The target was a Tol-pal system-associated acyl-CoA thioesterase from Zetaproteobacteria.

Target sequence: MTGFIHTLDIRIYYEDTDHGGVVYYANYLKFMERARTELLRTGGFEQDRIEDEYDIMFAVTEAHLRYLKPARFNDLIRIETRIAKVRGARILFHQQALHLPDERLLVDAQIHVASITRAGKVRRLPEELRAFFQKHADISKEAT

Starting antibody Fv, numbered sequentially along each chain: VH: EVQLVQSGAEVKKPGESLKISCKGSGYTITDYAIHWVRQAPGQRLEWMGSIFQKYSAIAYNQKFKDRFVFSLDTSVSTAYLQISSLKAEDTAVYYCARQDEEYLDYWGQGTTVTVSS VL: DIQMTQSPSSVSASVGDRVTITCSASQGIEKYLNWYQQKPGKAPKLLIYHASTLQSGVPSRFSGSGSGTDFTLTISSLQPEDFATYYCQYLFGMESTFGGGTKLEIK

Predicted complex (target, then binder):
Amino acid sequence: MTGFIHTLDIRIYYEDTDHGGVVYYANYLKFMERARTELLRTGGFEQDRIEDEYDIMFAVTEAHLRYLKPARFNDLIRIETRIAKVRGARILFHQQALHLPDERLLVDAQIHVASITRAGKVRRLPEELRAFFQKHADISKEAT
Amino acid sequence: EVQLVQSGAEVKKPGESLKISCKGSGYTITDYAIHWVRQAPGQRLEWMGSIFQKYSAIAYNQKFKDRFVFSLDTSVSTAYLQISSLKAEDTAVYYCARQDEEYLDYWGQGTTVTVSS
Amino acid sequence: DIQMTQSPSSVSASVGDRVTITCSASQGIEKYLNWYQQKPGKAPKLLIYHASTLQSGVPSRFSGSGSGTDFTLTISSLQPEDFATYYCQYLFGMESTFGGGTKLEIK
């Protein structure tokens, strides 16, 4: 295995789809948010504890998505998450949605995240969080 | 009852900037993506990009990613298109439109922008 | 990226005629093709979405068909108020491309 790629597999239900029977485009952003939350969990970082202990929440500041192919009811999709860059209070995620089992690319996304206080003020990442993100960014860079 | 009402016509000189507004009423503006479409005199419709503020999601036609900025102020239910460093080629009518599912169901009336020296 | 080619660029027809306008995608887009009518000085108006679904309030003489790469808009019996420019549009996710338009002129 080369590099770090976090994965989260999601079954598509009717509630995830529009009238055409395909995943409503905004729902990929929800799936990707779940995947980022689970990535933090792998490092022992429960997001509610982060908020309580550090007064840090994460906000998506900008998301750029390329919607390439649809997913449909009962598809299994995989959200792949890589950390592309960590800088101060900012994290750039590269996230992709793949259809399984064929790994066809459905959505490609660049997700910009900032660490903020509950009051909405930008705040630098606590060192242990920054180190966690930087370690995974370095591993992802080596894999490509 | 859904309406998108755009700001009035603008006459500008090259190098200036402007900000077009698109006020939504009769619905919750943050529940829908807003698209920007321009049409130069006598020309086709040209898709510029879209914003879905609820998710901080933005898509640009690559042609427009440098000088064109989309934003939305939820407190006044208004989307904005900001154009900087105006050029004569920016002379056009600019439309905002609401996306429902995979189509644009409501359109603003258009804002005519004239850029001339 | 996906390109939309619309033909003809203009058509001249009489009231009562059947008019067909075509739109081709550079690659498969399933049913994510919409049709708009635009009259001079006015914003576009949605006629048909998902290739063949008629928008509420649009007369039944308008119809759309096709899937994949080739799509048509048909006006079964042209009326004087149908004099306009018609655009096809691909829209999927948050990205879109318009066709070049077809100007419908009445003889």
């Amino acid at each position: 295995m080369t590099g770090f790629i976090h994965t989260l597999d999601i079954r598509i239900y009717y509630e995830d789809t529009d009238h055409g029977g395909v995943v409503y485009y905004a729902n990929y952003l929800k799936f990707m948010e779940r995947a980022r939350t689970e990535l933090l969990r792998t490092g022992g970082f429960e997001q509610d504890r982060i908020e309580d202990e550090y007064d840090i929440m994460f906000a998506v500041t900008e998301a750029h998505l390329r919607y390439l192919k649809p997913a449909r009811f009962n598809d299994l999709i995989r959200i792949e998450t890589r950390i592309a860059k960590v800088r101060g209070a900012r994290i750039l995620f590269h996230q992709q949605a793949l259809h399984l089992p064929d790994e066809r690319l459905l959505v490609d996304a660049q997700i910009h995240v900032a660490s903020i206080t509950r009051a909405g003020k930008v705040r630098r990442l606590p060192e242990e969080l920054r180190a966690f993100f930087q370690k995974h960014a370095d591993i992802s860079k080596e894999a490509t | 009852e859904v309406q998108l009402v755009q700001s009035g016509a603008e006459v500008k000189k090259p190098g200036e900037s402007l900000k077009i507004s698109c006020k939504g009423s009769g619905y919750t503006i943050t529940d829908y993506a807003i698209h920007w479409v321009r049409q130069a005199p006598g020309q086709r419709l040209e898709w510029m990009g879209s914003i879905f503020q609820k998710y901080s999601a933005i898509a640009y036609n690559q042609k427009f990613k440098d000088r064109f900025v989309f934003s939305l102020d939820t407190s006044v239910s208004t989307a904005y298109l900001q154009i900087s460093s105006l050029k004569a080629e920016d002379t056009a009518v600019y439309y905002c439109a609401r996306q429902d599912e995979e189509y644009l169901d409501y359109w603003g009336q258009g804002t005519t922008v004239t850029v001339s020296s | 990226d996906i390109q939309m080619t619309q033909s003809p660029s203009s058509v001249s027809a009489s009231v009562g005629d059947r008019v067909t306008i075509t739109c081709s995608a550079s690659q498969g887009i399933e049913k994510y093709l919409n049709w708009y009518q635009q009259k001079p000085g006015k914003a576009p108006k949605l006629l048909i979405y998902h290739a063949s679904t008629l928008q509420s309030g649009v007369p039944s003489r308008f119809s759309g068909s096709g899937s994949g790469t080739d799509f048509t808009l048909t006006i079964s019996s042209l009326q004087p108020e149908d004099f306009a420019t018609y655009y096809c549009q691909y829209l999927f996710g948050m990205e879109s491309t318009f066709g070049g338009g077809t100007k419908l002129e009445i003889k």

All structures and effects on binding are a prediction model's estimates, not measurements.

## Mutant 1

The heavy-chain edits were Y to F at position 55 and S to I at position 56, joined by light-chain E to D at position 95. The tyrosine had rested on target A26, L29 and K30, the serine had hydrogen-bonded to the backbone of target V60 and A63, and the glutamate had formed a salt bridge with target R66.

The edits were predicted to destabilize the complex, and the starting design remained the incumbent. No reliable binding mode emerged; losing the serine hydroxyl or shortening the acid may have been responsible.

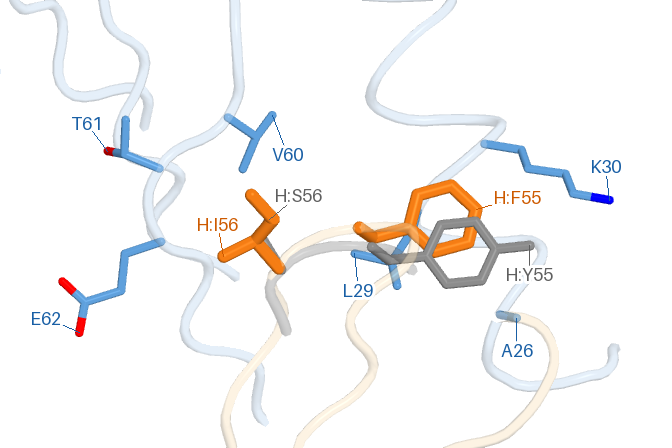
Heavy-chain Y to F at position 55 and S to I at position 56 near target L29, K30 and V60, with old side chains gray, new ones orange and target residues blue. These views use one predicted model apiece and draw its polar contacts as dashes; the description keeps to bonds found in a majority of the models.

## Mutant 2

The edit was light-chain G to Q at position 93, where glycine had grazed target Y25 and Y67. Modelled with the target, the mutant seemed a weaker binder. Its placement was uncertain, perhaps because the loop needed glycine's small size or backbone freedom.

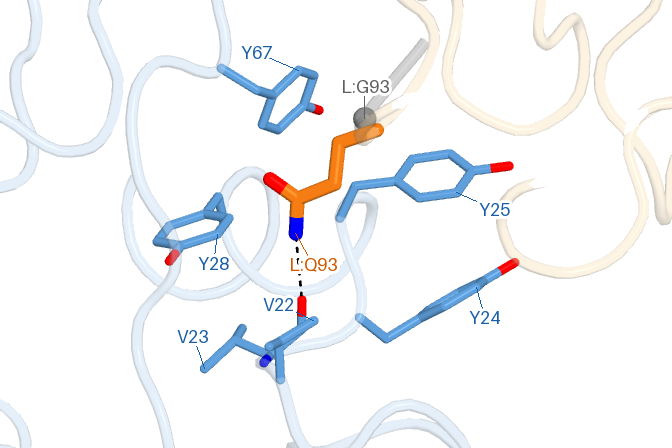
Light-chain G to Q at position 93, near target Y25, Y28 and Y67.

## Mutant 3

Heavy-chain S to V at position 56 accompanied light-chain G to V at position 93 and M to K at position 94. The serine had bonded to target V60 and A63, while the methionine had lain against target Y25 and Y67, which the glycine brushed.

The model suggested lower affinity than before and settled on no clear arrangement. A lost hydroxyl, a crowded loop and a charge among aromatic rings were all possible causes.

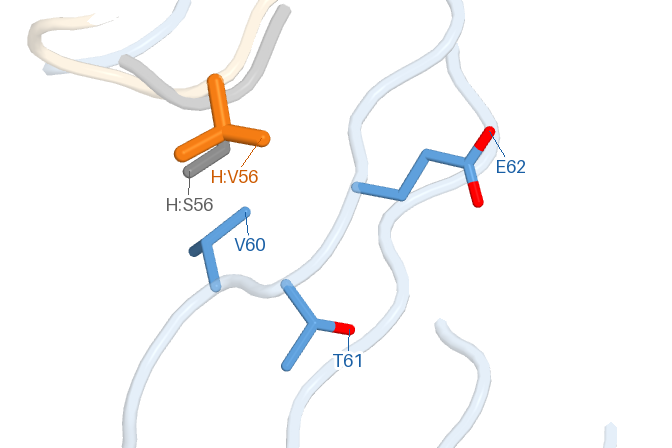
Heavy-chain S to V at position 56, overlaid on the incumbent's pose beside target V60, T61 and E62.

## Mutant 4

Heavy-chain D to W at position 31 replaced a CDR-H1 residue that had scarcely reached target Y24. Predicted engagement with the target faded. No dependable complex resulted, and the aspartate's marginal contact did not explain why.

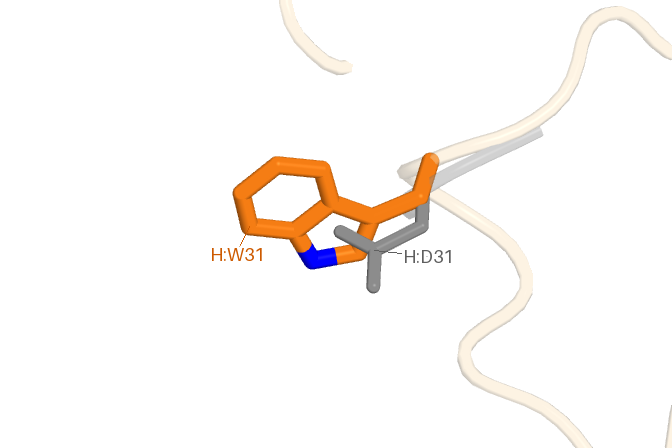
Heavy-chain D to W at position 31, with no target residue near enough to be drawn.

## Mutant 5

The light-chain edits were E to W at position 30 and Y to L at position 32, both in CDR-L1. The glutamate had formed a salt bridge with target R72, and the tyrosine had only skimmed target V22 and P70.

The predicted outcome was a large gain of affinity, and this mutant became the incumbent. The tryptophan lay against target R72 and hydrogen-bonded to the backbone of target G20, while the leucine fitted against target V22 and P70. Heavy-chain E102 also gained contact with target V22, and light-chain H50 with target H19 and G20. Closer packing probably outweighed the lost salt bridge, though neither edit was tested alone.

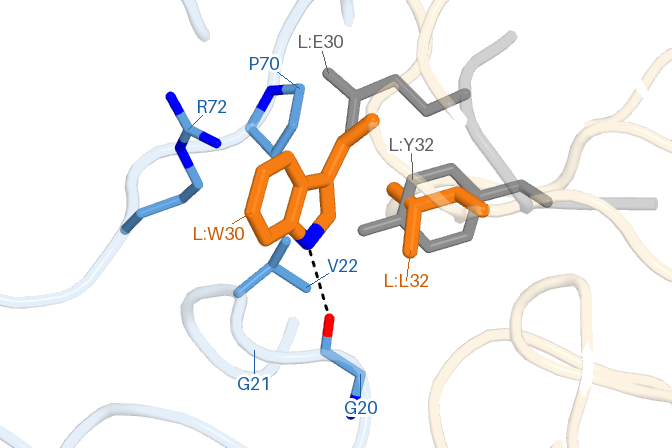
Light-chain E to W at position 30 and Y to L at position 32, near target G20, V22, P70 and R72.

## Mutant 6

The heavy-chain edits were E to D at position 101 and E to Y at position 102. Both CDR-H3 glutamates had sat near the like charge of target D18. The first had hydrogen-bonded to the side chain and backbone of target H19, and the second had touched target V22.

The pair was predicted to destabilize the complex greatly, leaving no trustworthy pose. The shorter acid may have failed to reach target H19, or the ring may have fitted poorly, despite any relief of repulsion.

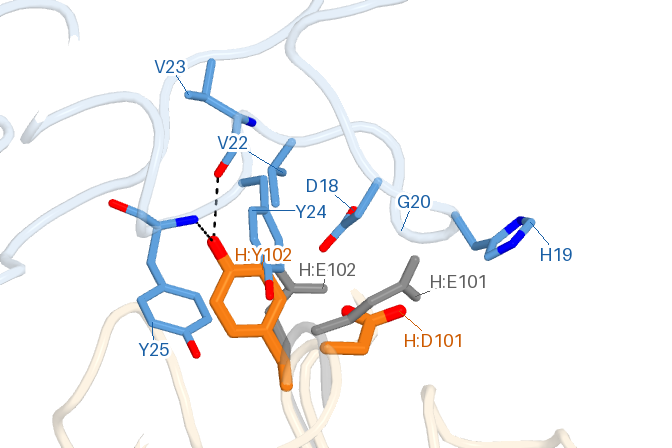
Heavy-chain E to D at position 101 and E to Y at position 102, near target D18, H19 and V22.

## Mutant 7

This mutant combined heavy-chain A to I at position 33, Y to M at position 55 and Q to L at position 99. The alanine and glutamine had pressed against target Y25, the alanine also bonding to it through its backbone. The tyrosine had met target A26 and L29.

In the model it seemed a far weaker binder, with no settled position. Branched side chains may have crowded target Y25, but the edits' effects could not be separated.

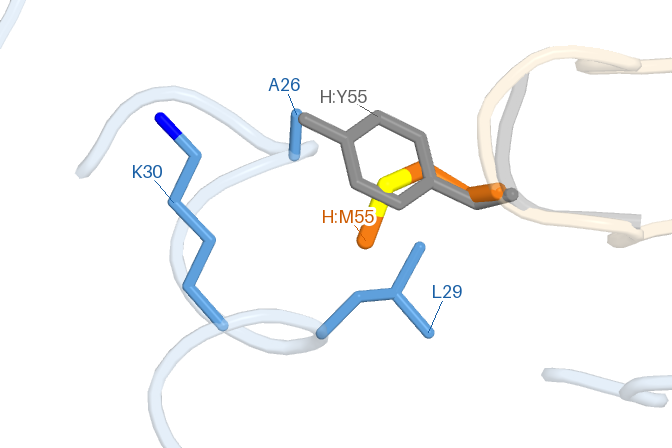
Heavy-chain Y to M at position 55, overlaid on the incumbent's pose beside target A26, L29 and K30.

## Mutant 8

Heavy-chain D to G at position 100 removed a side chain that had made no lasting target contact. The model suggested higher affinity than before, and the edit was carried forward.

The backbones of heavy-chain G100 and Q99 now hydrogen-bonded to target Y25, and heavy-chain A57 met target L29. Glycine probably let CDR-H3 turn its main chain toward the target tyrosine.

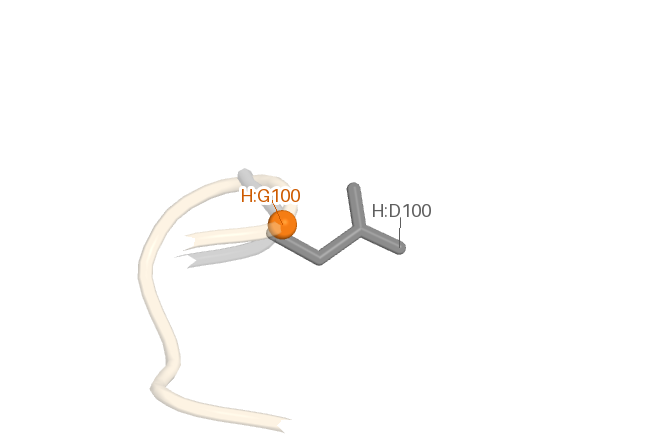
Heavy-chain D to G at position 100, with no target residue close enough to appear.

## Mutant 9

Heavy-chain F to L at position 52 and I to L at position 58 came with light-chain S to A at position 96. The phenylalanine had covered target Y25 and A26, the isoleucine had paired backbone to backbone with target A63 and L65, and the serine had lacked a consistent target partner.

Predicted engagement intensified, and all three edits entered the incumbent. Both leucines kept their predecessors' contacts, and heavy-chain L58 added packing against target E62 and H64; the alanine stayed out of steady contact. A better fit along the target strand was a plausible, though unisolated, cause.

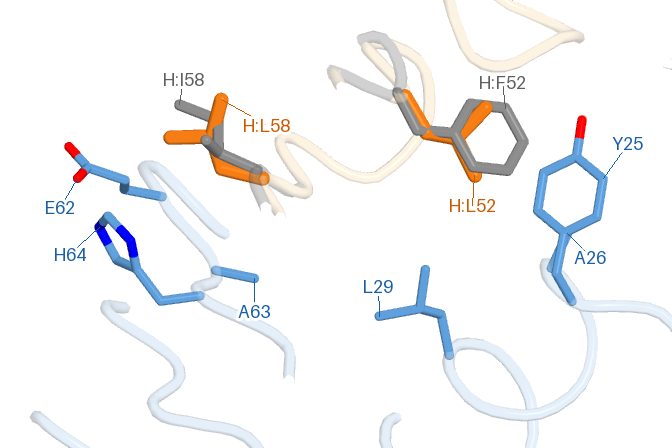
Heavy-chain I to L at position 58 and F to L at position 52, near target Y25, A26, E62 and H64.

## Mutant 10

Heavy-chain Y to F at position 55, now alone, altered a ring that had rested on target L29 and K30. The predicted outcome was essentially no change in affinity, and the incumbent stayed. Phenylalanine made the same contacts, suggesting that the hydroxyl was dispensable.

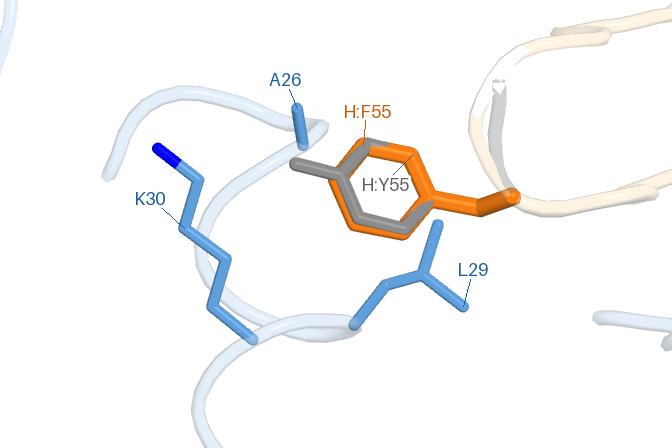
Heavy-chain Y to F at position 55, near target A26, L29 and K30.

## Mutant 11

Heavy-chain Y to L at position 55 and L to I at position 58 joined light-chain G to T at position 93. The tyrosine had contacted target L29 and K30, the leucine had followed the target strand from E62 to L65, and the glycine had brushed target Y25 and Y67.

The combination was predicted to destabilize the complex severely. No convincing pose showed whether the missing ring, the restored isoleucine or the replaced glycine mattered most.

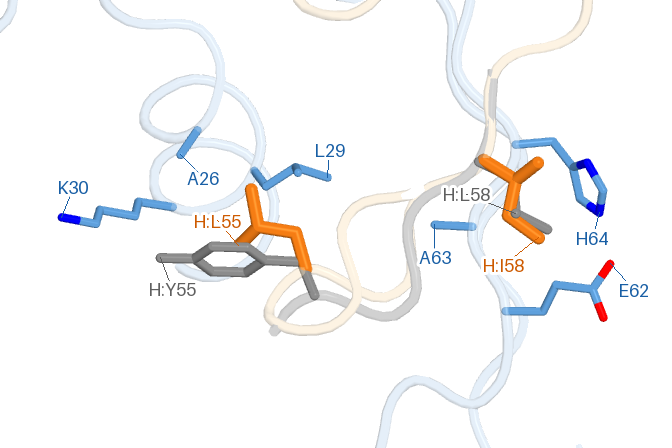
Heavy-chain Y to L at position 55 and L to I at position 58, overlaid on the incumbent's pose near target L29, K30, E62 and H64.

## Mutant 12

The edit was heavy-chain L to D at position 58. Leucine had leaned on target E62 and H64 while its backbone bonded to target A63 and L65.

The modelled mutant seemed no different as a binder and was not kept. Aspartate preserved the backbone pairing and both touched and hydrogen-bonded to target H64, perhaps offsetting the lost packing against target E62.

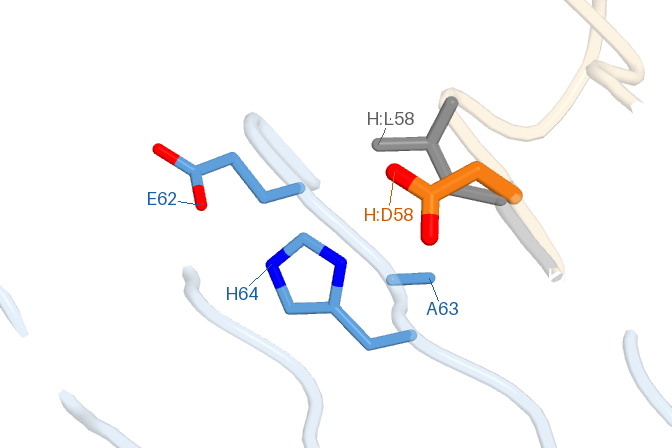
Heavy-chain L to D at position 58, near target E62, A63 and H64.

## Mutant 13

Heavy-chain Y to L at position 32 was paired with light-chain K to S at position 31. The tyrosine had grazed target Y24 and Y25; the lysine had touched target G20 and bonded to the backbone of target H19.

The model left affinity about where it was, and the incumbent stood. The leucine remained peripheral and the serine lost steady contact. Light-chain W30 gave up its bond to target G20 but reached target P70, so these hydrogen bonds appeared replaceable.

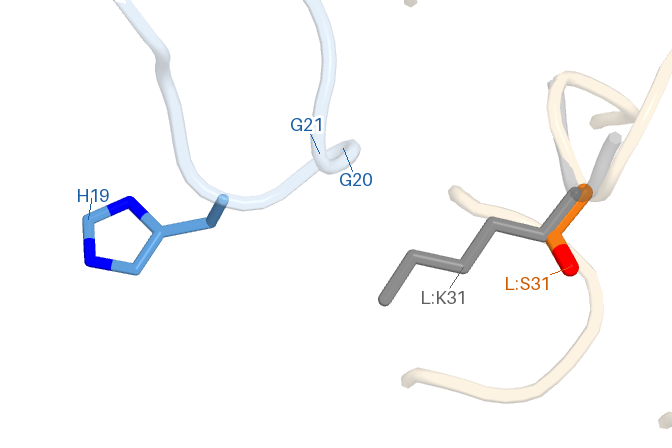
Light-chain K to S at position 31, near target H19, G20 and G21.

## Mutant 14

Heavy-chain G to S at position 100 accompanied light-chain Y to R at position 90 and G to E at position 93. The heavy-chain glycine had bonded to target Y25. The light-chain tyrosine had skimmed target L68, and the light-chain glycine target Y25 and Y67.

Predicted engagement faded sharply. The glutamate lodged against target Y25, Y28 and Y67, the arginine only brushed target Y67, and the serine lacked the bond to target Y25. Light-chain F92 lost target Y28, and light-chain W30 its bond to target G20. Pushing a charge among aromatic rings may have contributed.

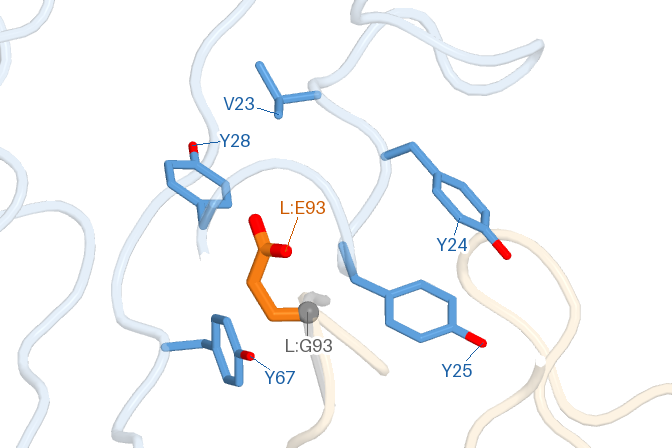
Light-chain G to E at position 93, near target Y25, Y28 and Y67.

## Mutant 15

The edits were heavy-chain Q to F at position 99 and light-chain L to W at position 32. The glutamine had held target Y25 by packing and a backbone hydrogen bond, and the leucine had sat against target V22.

The predicted outcome was a large loss of affinity, with no well-defined complex. Either ring may have been too bulky for its site.

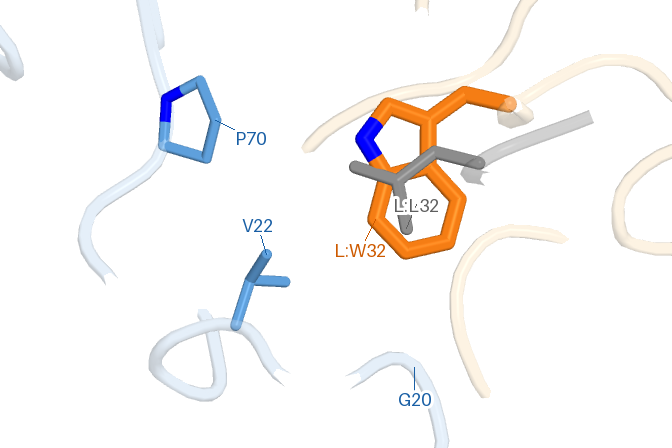
Light-chain L to W at position 32, near target G20, V22 and P70.

## Mutant 16

Light-chain L to K at position 32 changed only the leucine beside target V22. The edit was predicted to destabilize the complex greatly.

Lysine still touched target V22, but heavy-chain E101 and E102 lost their packing against target Y24 and V22, respectively. Light-chain W30 traded its bond to target G20 for contact with target P70. A charge on this nonpolar patch probably unsettled the neighboring CDR-H3.

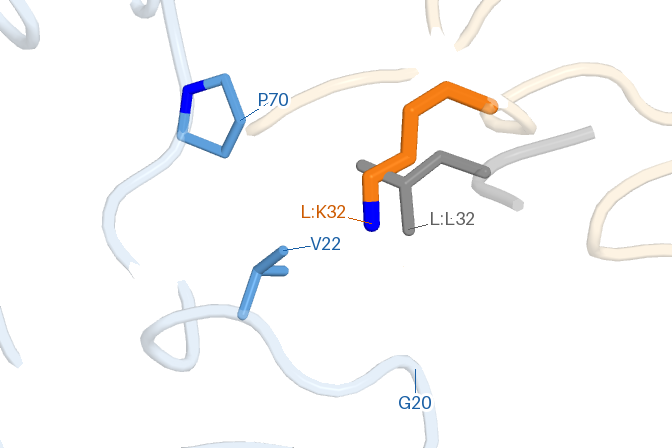
Light-chain L to K at position 32, near target G20, V22 and P70.

## Mutant 17

Heavy-chain Y to N at position 55 came with light-chain G to N at position 93. The tyrosine had lain on target L29 and K30, and the glycine just within reach of target Y25 and Y67.

The modelled mutant seemed a far weaker binder and could not be placed reliably. Lost ring packing, the lost glycine or both were likely causes.

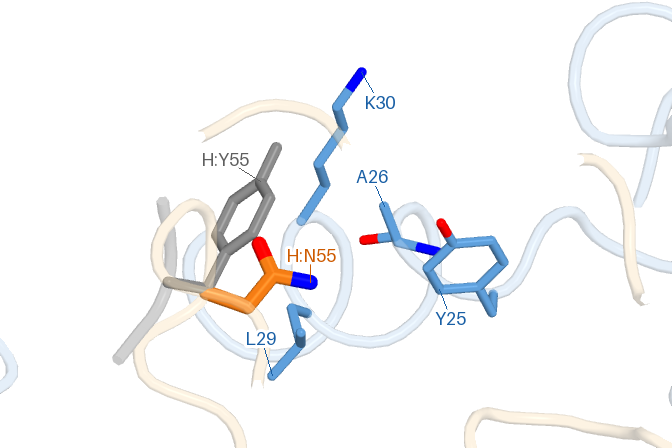
Heavy-chain Y to N at position 55, overlaid on the incumbent's pose near target A26, L29 and K30.

## What the predictions favored

The best design was mutant 9, which also carried the edits of mutants 5 and 8 and was predicted to bind far better than the start.

Final sequence: VH: EVQLVQSGAEVKKPGESLKISCKGSGYTITDYAIHWVRQAPGQRLEWMGSILQKYSALAYNQKFKDRFVFSLDTSVSTAYLQISSLKAEDTAVYYCARQGEEYLDYWGQGTTVTVSS VL: DIQMTQSPSSVSASVGDRVTITCSASQGIWKLLNWYQQKPGKAPKLLIYHASTLQSGVPSRFSGSGSGTDFTLTISSLQPEDFATYYCQYLFGMEATFGGGTKLEIK

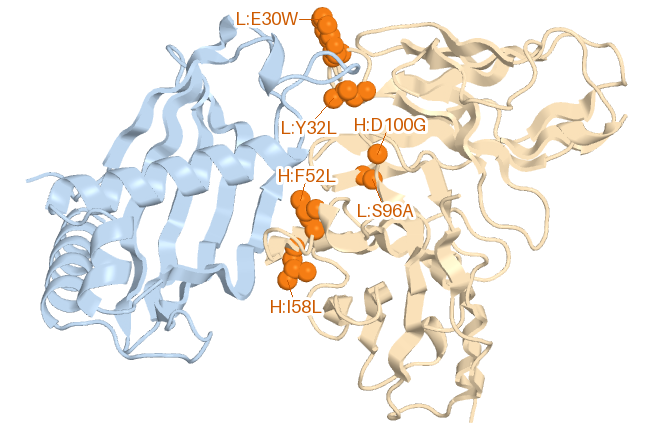
The final complex, with the target pale blue, the binder pale orange and side chains that differ from the start as orange spheres.

The predictions favored a close fit around target Y25, supplied by heavy-chain A33, L52, Q99 and a flexible G100, together with light-chain M94. Heavy-chain S56 and L58 paired with the target strand through their backbones, and aspartate served about as well at the latter position. Against target L29 and K30, heavy-chain position 55 accepted tyrosine or phenylalanine.

Near target V22 and R72, the favored light-chain pairing was a broad aromatic at position 30 with a medium-sized nonpolar residue at position 32. Heavy-chain E101 held target H19, light-chain F92 covered target Y28 and Y67 through P70, and light-chain D1 and E95 supplied acids for target R66, though none was tested alone.

The clearest things to avoid were lysine at light-chain position 32, tryptophan at heavy-chain position 31 and a side chain at light-chain position 93, where every replacement accompanied a predicted loss but only glutamine was isolated. Nonaromatic residues at heavy-chain position 55 and hydrophobic ones at heavy-chain positions 56 and 99 also looked unfavorable, on the weaker evidence of combined edits.